# A nanobody against a nucleotidyltransferase from Ignavibacteriota

The site on this Ignavibacteriota nucleotidyltransferase posed a problem of mixed chemistry. A helical face bearing leucines and a phenylalanine lay beside polar loops rich in acidic residues, with a tryptophan among them. A binder had to cover the nonpolar surface while supplying partners for the polar groups it shielded from water.

Target sequence: MAEIPDNVKNIIEKLISKLEINQIRIDKAILFGSYAEGKYDEWSDIDLALVSKDFSGSRFYDNLKVLDAALDIDSGISPMTYLPDDFTPDNLFVRDILRKGIQIR

Starting nanobody (VHH): EVQLVESGGGLVQPGGSLRLSCAASGFTFRKYVMSWVRQAPGKGLEWVSYINRRGSNTNYADSVKGRFTISRDNSKNTLYLQMNSLRAEDTASYYCARFVSLTRPDGVWGQGTLVTVSS

The predicted pose of the binder on its target:
């Protein structure tokens, strides 16, 4: 069973709160990558899938919004943003996130 | 003292290539998302590309996707931007940045390197 450090969970919760204050409602937040697989160190990225209908649909700019919100929270957040219609098992990368990830929201 | 120093800019013909480098010092480079930002003459700042700590999550503006490649070497504290198939509209000063909001006054930026694409 993968175990998430309390500080990483707190970082993610703070980020979600800040995004929602900024009118980006988060439908799903899923931790993936090394933290989800229990294979992390102090330099690991916090790989986080974020699903919201309030994203623009441009991953480049939507990821930048998340990174901007994270500036005072943590420097290691590595976002993957999705509109709900794009976060489906038909996408193999999304399927892997759903299989291996740890859902935080 | 935190420093980012860009190099590799210059004059190049359309269709040409350049490789930009950014040497980082004064902070733990591998801790940060790093980015390239550019400013065309008389224009505002535009995000070009950014890269996560380990280099596994790279992102590009649509205007450069498929032509530019961001990379980093954490052992050398260096960020790179390989620019291929250059166009006149890529003419700009290119800045290495520790990831930062474009609107925040406390950003960490280099002094920039000028890229001019002209026949």
């Amino acid at each position: 069973m993968a175990e998430i450090p309390d500080n990483v969970k707190n970082i993610i919760e703070k980020l979600i709160s800040k995004l929602e204050i900024n009118q980006i409602r988060i439908d799903k937040a899923i931790l993936f990558g090394s933290y989800a697989e229990g294979k992390y160190d102090e330099w690991s990225d916090i790989d986080l899938a974020l699903v919201s209908k309030d994203f623009s649909g441009s991953r480049f700019y939507d990821n930048l919004k998340v990174l901007d919100a994270a500036l005072d929270i943590d420097s290691g957040i590595s976002p993957m943003t999705y509109l709900p219609d794009d976060f489906t098992p038909d996408n193999l990368f999304v399927r892997d996130i759903l299989r291996k990830g740890i859902q935080i929201r | 003292e935190v420093q980012l120093v860009e190099s590799g800019g210059g004059l190049v013909q359309p269709g040409g290539s350049l490789r930009l480098s950014c040497a980082a010092s004064g902070f733990t480079f591998r801790k940060y998302v790093m980015s390239w930002v550019r400013q065309a003459p008389g224009k505002g700042l535009e995000w070009v590309s950014y890269i996560n700590r380990r280099g596994s999550n790279t992102n590009y503006a649509d205007s450069v996707k498929g032509r530019f490649t961001i990379s980093r070497d954490n052992s050398k504290n260096t960020l790179y931007l390989q620019m291929n198939s250059l166009r006149a509209e890529d003419t700009a000063s290119y800045y290495c940045a520790r990831f930062v909001s474009l609107t925040r006054p406390d950003g960490v930026w280099g002094q920039g390197t000028l890229v001019t694409v002209s026949s």

Residues are numbered sequentially along each chain, not by an antibody scheme. All structures and changes in binding were computed, and none was checked by experiment. Each mutant was made from, and compared with, the best design up to that point, called the working design.

1. The first mutant combined T28S, R30P, N52R and F99I. In CDR1, T28 and R30 had rested against target W43. N52 in CDR2 had hydrogen-bonded to target D45 and S78, and F99 in CDR3 had covered target L64, L67 and L71. The set was predicted to weaken affinity greatly and was dropped. No reliable complex could be modelled. Arginine may have been too long for the asparagine's polar niche, but no substitution could be blamed individually.

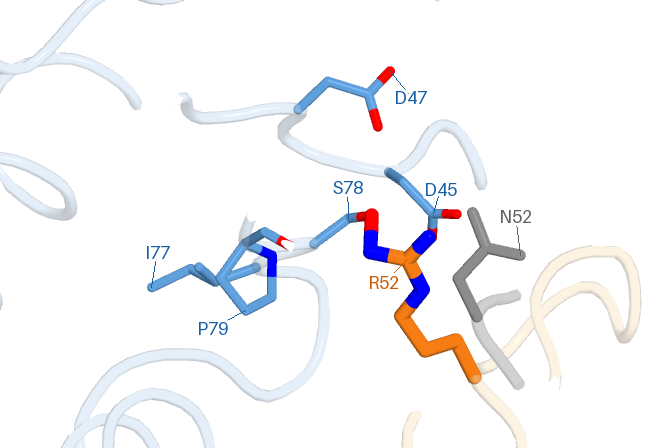
N52R beside target D45, D47 and S78, with the old side chain gray, the new one orange and target residues blue. Throughout, dashed lines are the polar contacts of just the one model drawn; the text counts only contacts that most of the models share.

2. K31A shortened a CDR1 residue that lay against target W43 and hydrogen-bonded through its backbone to target S75. The computed effect on binding was favorable, and this mutant became the working design. Alanine kept both interactions. The lysine's long, charged arm was apparently unnecessary, and its removal may have spared the cost of immobilizing a flexible group.

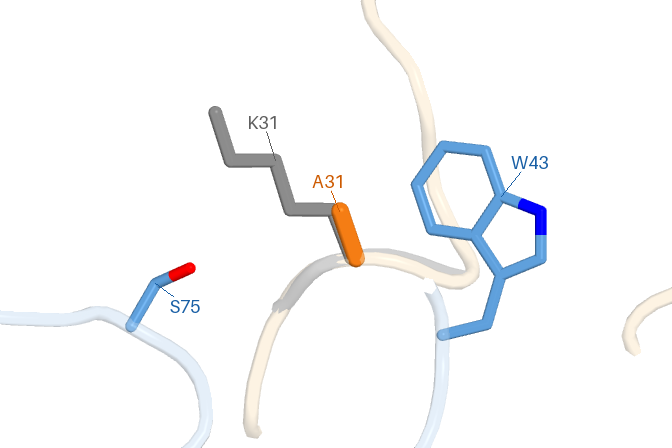
K31A with target W43 and S75.

3. Y32W, V33T, Y50T and R53H were introduced together. Y32 had touched target S75, V33 target L67, and Y50 in CDR2 had spanned target F60, N63, L64 and L67. R53, also in CDR2, had hydrogen-bonded to target S44, D45 and S75. For predicted binding the combination was very harmful, and it was discarded. The model gave no trustworthy arrangement of the partners. Replacing two widely connected side chains at once was a plausible cause, though an unproven one.

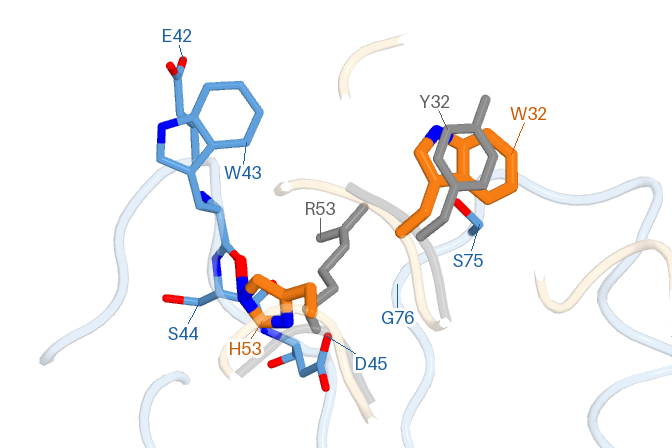
R53H and Y32W near target W43, S44, D45 and S75.

4. R30M replaced an arginine that leaned on target W43. Predicted affinity stood about level with that of the working design, which was retained. Methionine met the same ring, suggesting that this contact did not need a positive charge.

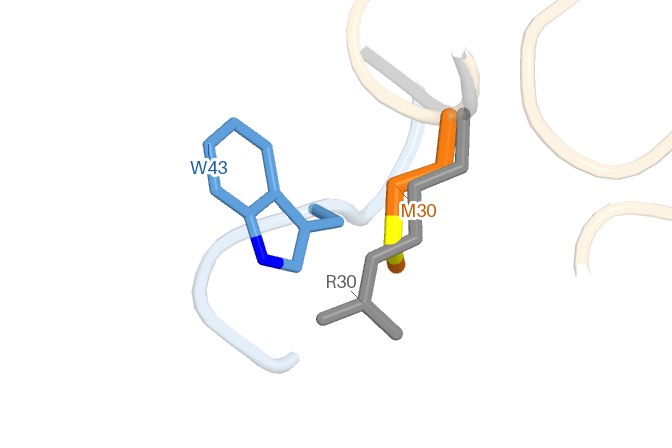
R30M with target W43.

5. The next mutant carried R30K, R53K, F99L and V100I. R30 had adjoined target W43, and R53 had bonded to the target's S44, D45 and S75. F99 had contacted target L67 and L71, while V100 only grazed L71. The calculation suggested poorer binding, and the set was rejected. K53 added a hydrogen bond to the target W43 backbone but lost the one to S75, and L99 shifted from target L71 toward L64. K30 and I100 kept the old contacts. Lysine may have been an incomplete stand-in for arginine's broad hydrogen-bonding head, although that change was not isolated.

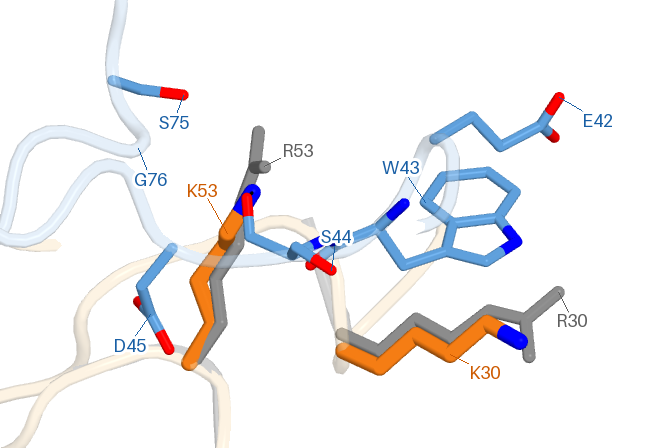
R53K and R30K near target W43, S44, D45 and S75.

6. N59L altered a CDR2 asparagine that touched target F60 and hydrogen-bonded to target N63. The mutant's computed affinity trailed that of the working design, so asparagine stayed. Leucine contacted target R59, F60 and N63 but could not form the hydrogen bond, and binder Y50 lost its hold on F60 and N63. The larger nonpolar group probably disturbed its neighbor by more than its own packing repaid.

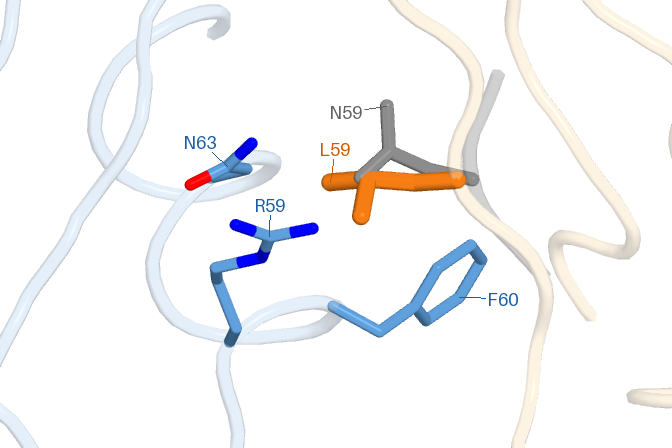
Binder N59L with target R59, F60 and N63.

7. R30L returned to the arginine beside target W43. It was predicted to leave affinity essentially as it was, and it was not adopted. Leucine lay against the tryptophan, which binder R53 now reached as well. As with methionine, a hydrocarbon surface seemed sufficient but brought no advantage.

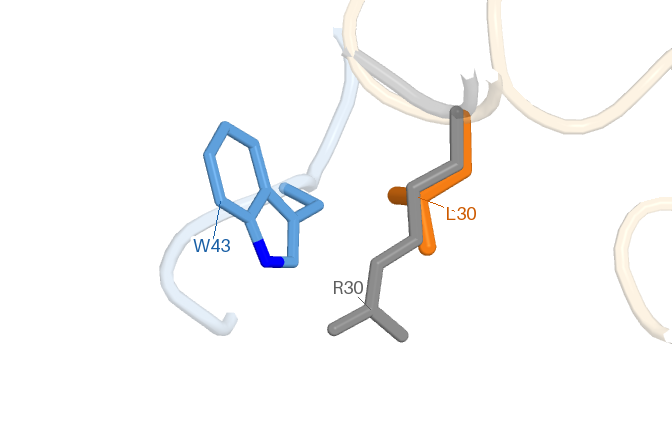
R30L with target W43.

8. R53L, N59M, F99L and R104I came as a group. R53 had engaged target S44, D45 and S75, N59 target F60 and N63, and F99 target L67 and L71. R104 in CDR3 had touched L71 and formed a salt bridge with target D72. The predicted effect was unfavorable, and the working design stood. L53 kept its backbone bond to D45 but lost the bonds to S44 and S75. M59 gave up N63, I104 made no lasting contact, and binder Y50 lost its bond to the F60 backbone, while L99 preserved the old packing. The combined loss of polar pairings was the likely cost.

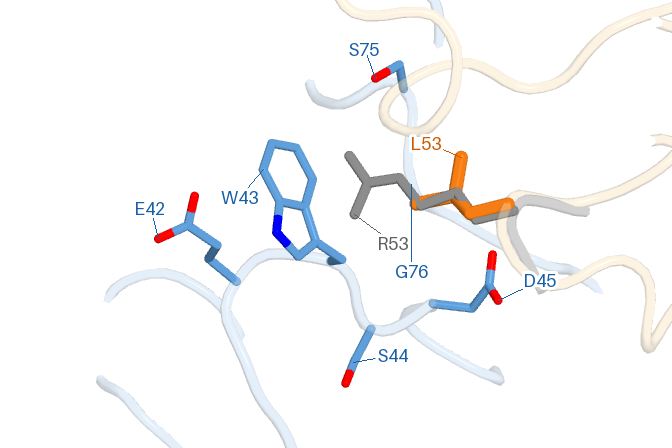
R53L near target S44, D45, S75 and G76.

9. This mutant joined Y32W, V33L, N57Q and F99G. Y32 had touched target S75, V33 target L67, and F99 target L67 and L71. N57 in CDR2 had hydrogen-bonded to target S78 and the P79 backbone. For computed binding the set was beneficial, and all four were carried forward. W32 and L33 kept their predecessors' partners, while Q57 held S78 and exchanged P79 for contact with target M80. G99 no longer engaged the target, but binder V100 met target D68 and Y50 gained a hydrogen bond to target N63. Larger CDR1 side chains may have filled in as the phenylalanine left, though the credit could not be divided.

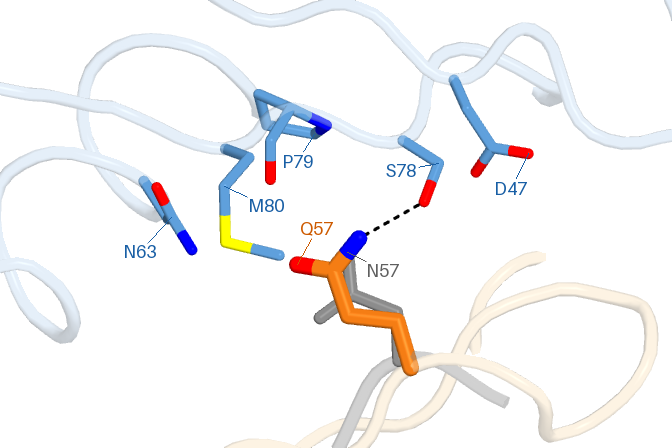
N57Q near target D47, S78, P79 and M80.

10. R30S and A31S were paired with the reversions W32Y and L33V. R30 and A31 had flanked target W43, A31 and W32 had contacted target S75, and L33 had met target L67. Predicted affinity fell far below that of the working design, and the set was abandoned. No dependable bound structure emerged. Smaller side chains at 30, 32 and 33 may have left too little packing surface once F99 was gone.

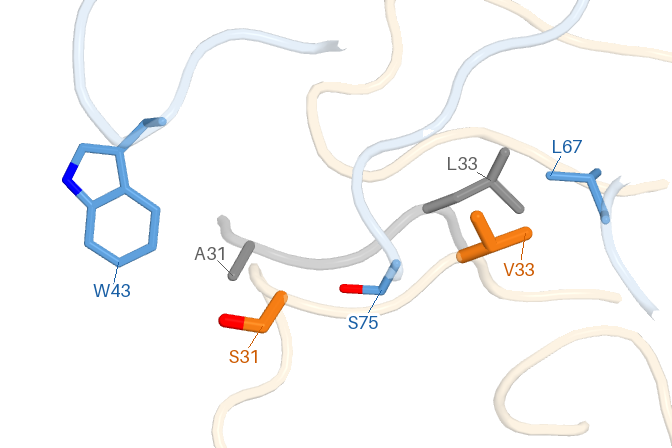
A31S and L33V with target W43, L67 and S75.

11. P105T changed a CDR3 proline that had no persistent contact with the target. The calculation indicated better binding, and this mutant became the working design. Threonine did not engage the target either. Elsewhere, hydrogen bonds appeared between the backbones of binder L33 and target S75, between binder Q57 and target D47, and between the binder L102 backbone and target D68. Binder Y50 lost its bond to the target F60 backbone, and binder V100 and S101 left target D68 and L71, respectively. Removing the proline ring probably allowed the loop, and with it the interface, to settle differently.

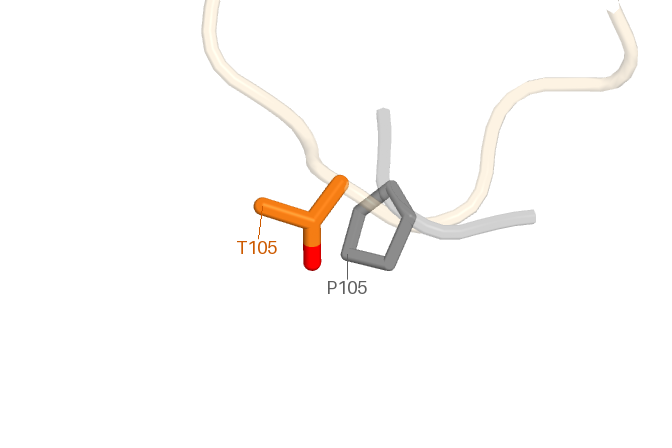
P105T, with no target residue near enough to be drawn.

12. T28V, R30Y, Y50I and L102Y were tested together. T28 and R30 had bordered target W43. Y50 had covered target F60, L64 and L67 and hydrogen-bonded to N63, and L102 had held target D68. The modelled affinity trailed that of the working design by a wide margin, and none was kept. Y30 still met W43, but V28 and Y102 disengaged, I50 lost N63, and the backbone bond from binder L33 to target S75 disappeared. Binder R53 reached W43 and N59 bonded to N63, apparently too little to offset losses across all three CDRs.

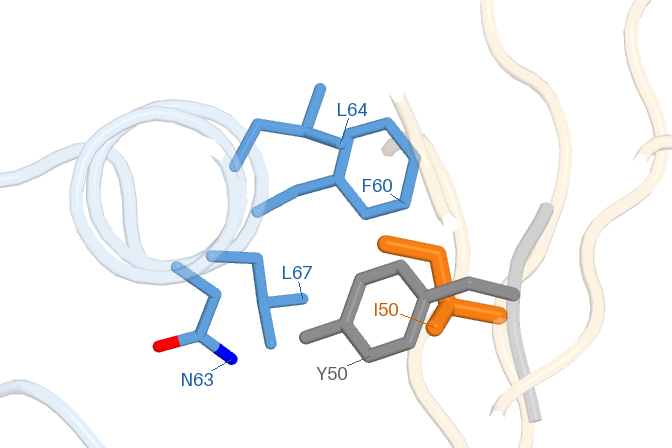
Y50I with target F60, N63, L64 and L67.

13. R53S truncated the arginine that lay along target D45 and G76 and hydrogen-bonded to S44, D45 and S75. It was predicted to weaken affinity sharply, so arginine remained. Serine bonded only to D45. Binder R54 lost its salt bridge to target D41 and its backbone bond to D45, and binder L33 lost its bond to S75, although Y50 regained the target F60 backbone. The arginine thus seemed to bridge two target loops and hold neighboring binder residues in place.

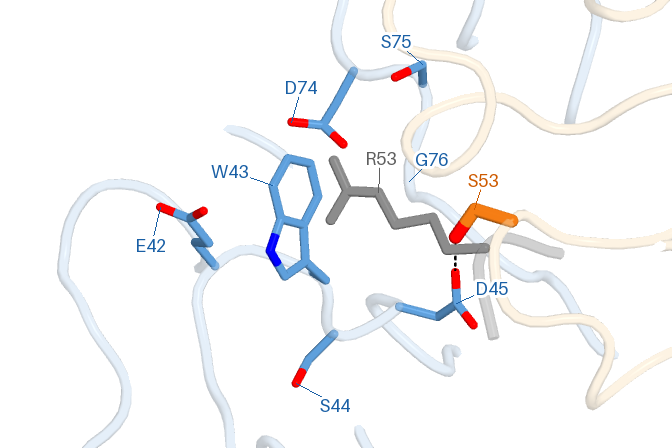
R53S near target S44, D45, S75 and G76.

14. W32S removed the CDR1 indole that rested on target S75. The computed verdict was unfavorable, and tryptophan was kept. Serine only brushed S75, suggesting that bulk was needed to reach this loop, even though the partner was polar.

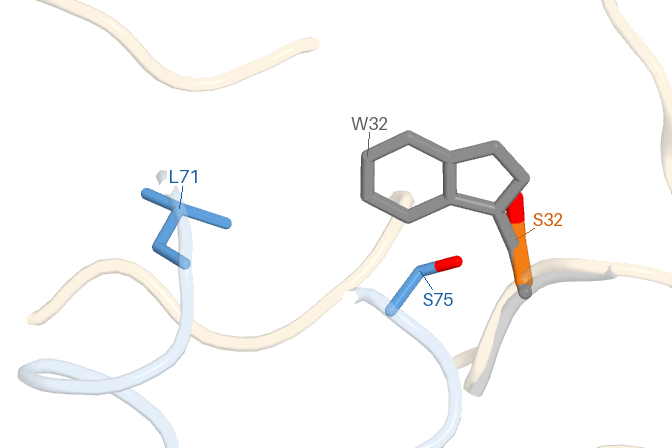
W32S with target L71 and S75.

15. T103D placed a carboxylate at a CDR3 position with no stable target contact. For predicted binding it was largely inconsequential, and threonine stayed. Aspartate made only glancing contact with target D68, perhaps remaining exposed enough for water to soften the repulsion.

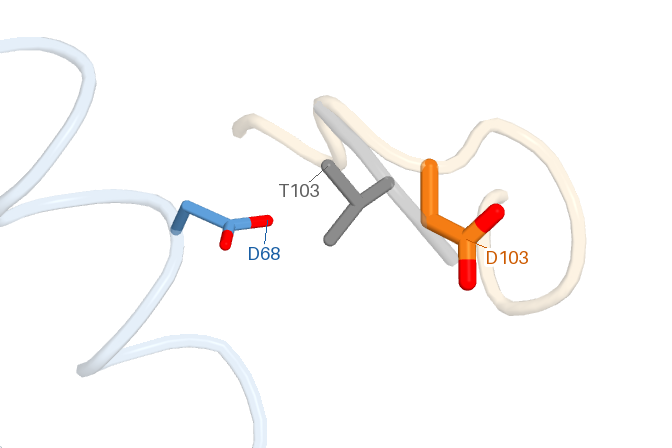
T103D with target D68.

16. R30E reversed the charge beside target W43. Computed affinity stood roughly level with that of the working design, which was left unchanged. Glutamate both lay against the tryptophan and hydrogen-bonded to it. Binder R53 also reached W43, while Q57 lost its bond to target D47. These changes may have cancelled, and charge again seemed unimportant at position 30.

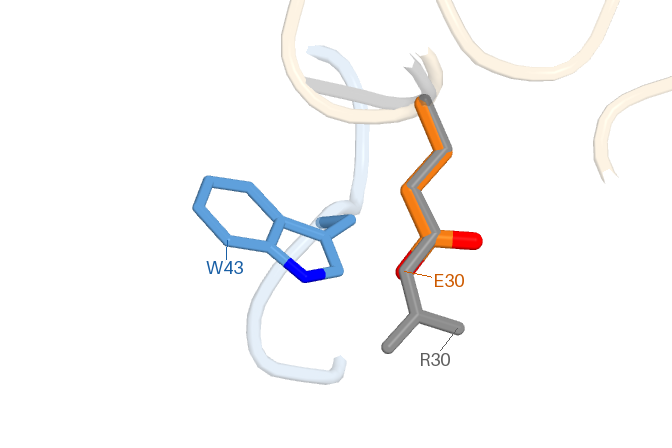
R30E with target W43.

The best design was mutant 11, which carried K31A, Y32W, V33L, N57Q, F99G and P105T. It was predicted to bind far better than the starting nanobody, with a confidently modelled interface.

Final sequence: EVQLVESGGGLVQPGGSLRLSCAASGFTFRAWLMSWVRQAPGKGLEWVSYINRRGSQTNYADSVKGRFTISRDNSKNTLYLQMNSLRAEDTASYYCARGVSLTRTDGVWGQGTLVTVSS

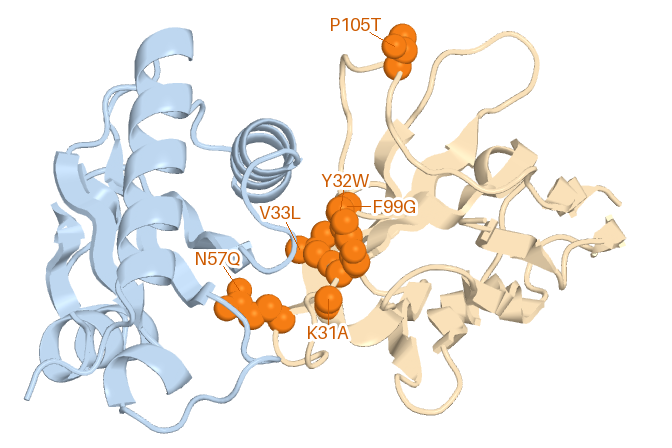
The final complex, with the target pale blue, the binder pale orange and side chains that differ from the start as orange spheres.

For this target, the predictions favored a polar CDR2 against the acidic loop. Binder R53, reaching target S44, D45 and S75, had the clearest support, with N52, R54 and Q57 supplying hydrogen bonds or a salt bridge around it. The target's helical face, formed by F60, L64 and L67, was covered by aromatic W47 and Y50 and aliphatic L33 and V100, with a small polar residue preferred to leucine at binder position 59. In CDR1, the models favored alanine over lysine at 31 and a large ring at 32. In CDR3 they preferred threonine to proline at 105 and accepted glycine at 99 alongside its companion substitutions. Position 30 tolerated medium or long side chains, charged or neutral, against target W43. The predictions argued against shortening R53 or W32 and against making position 59 nonpolar. Less certainly, since these changes came only in groups, they discouraged replacing Y50 or N52.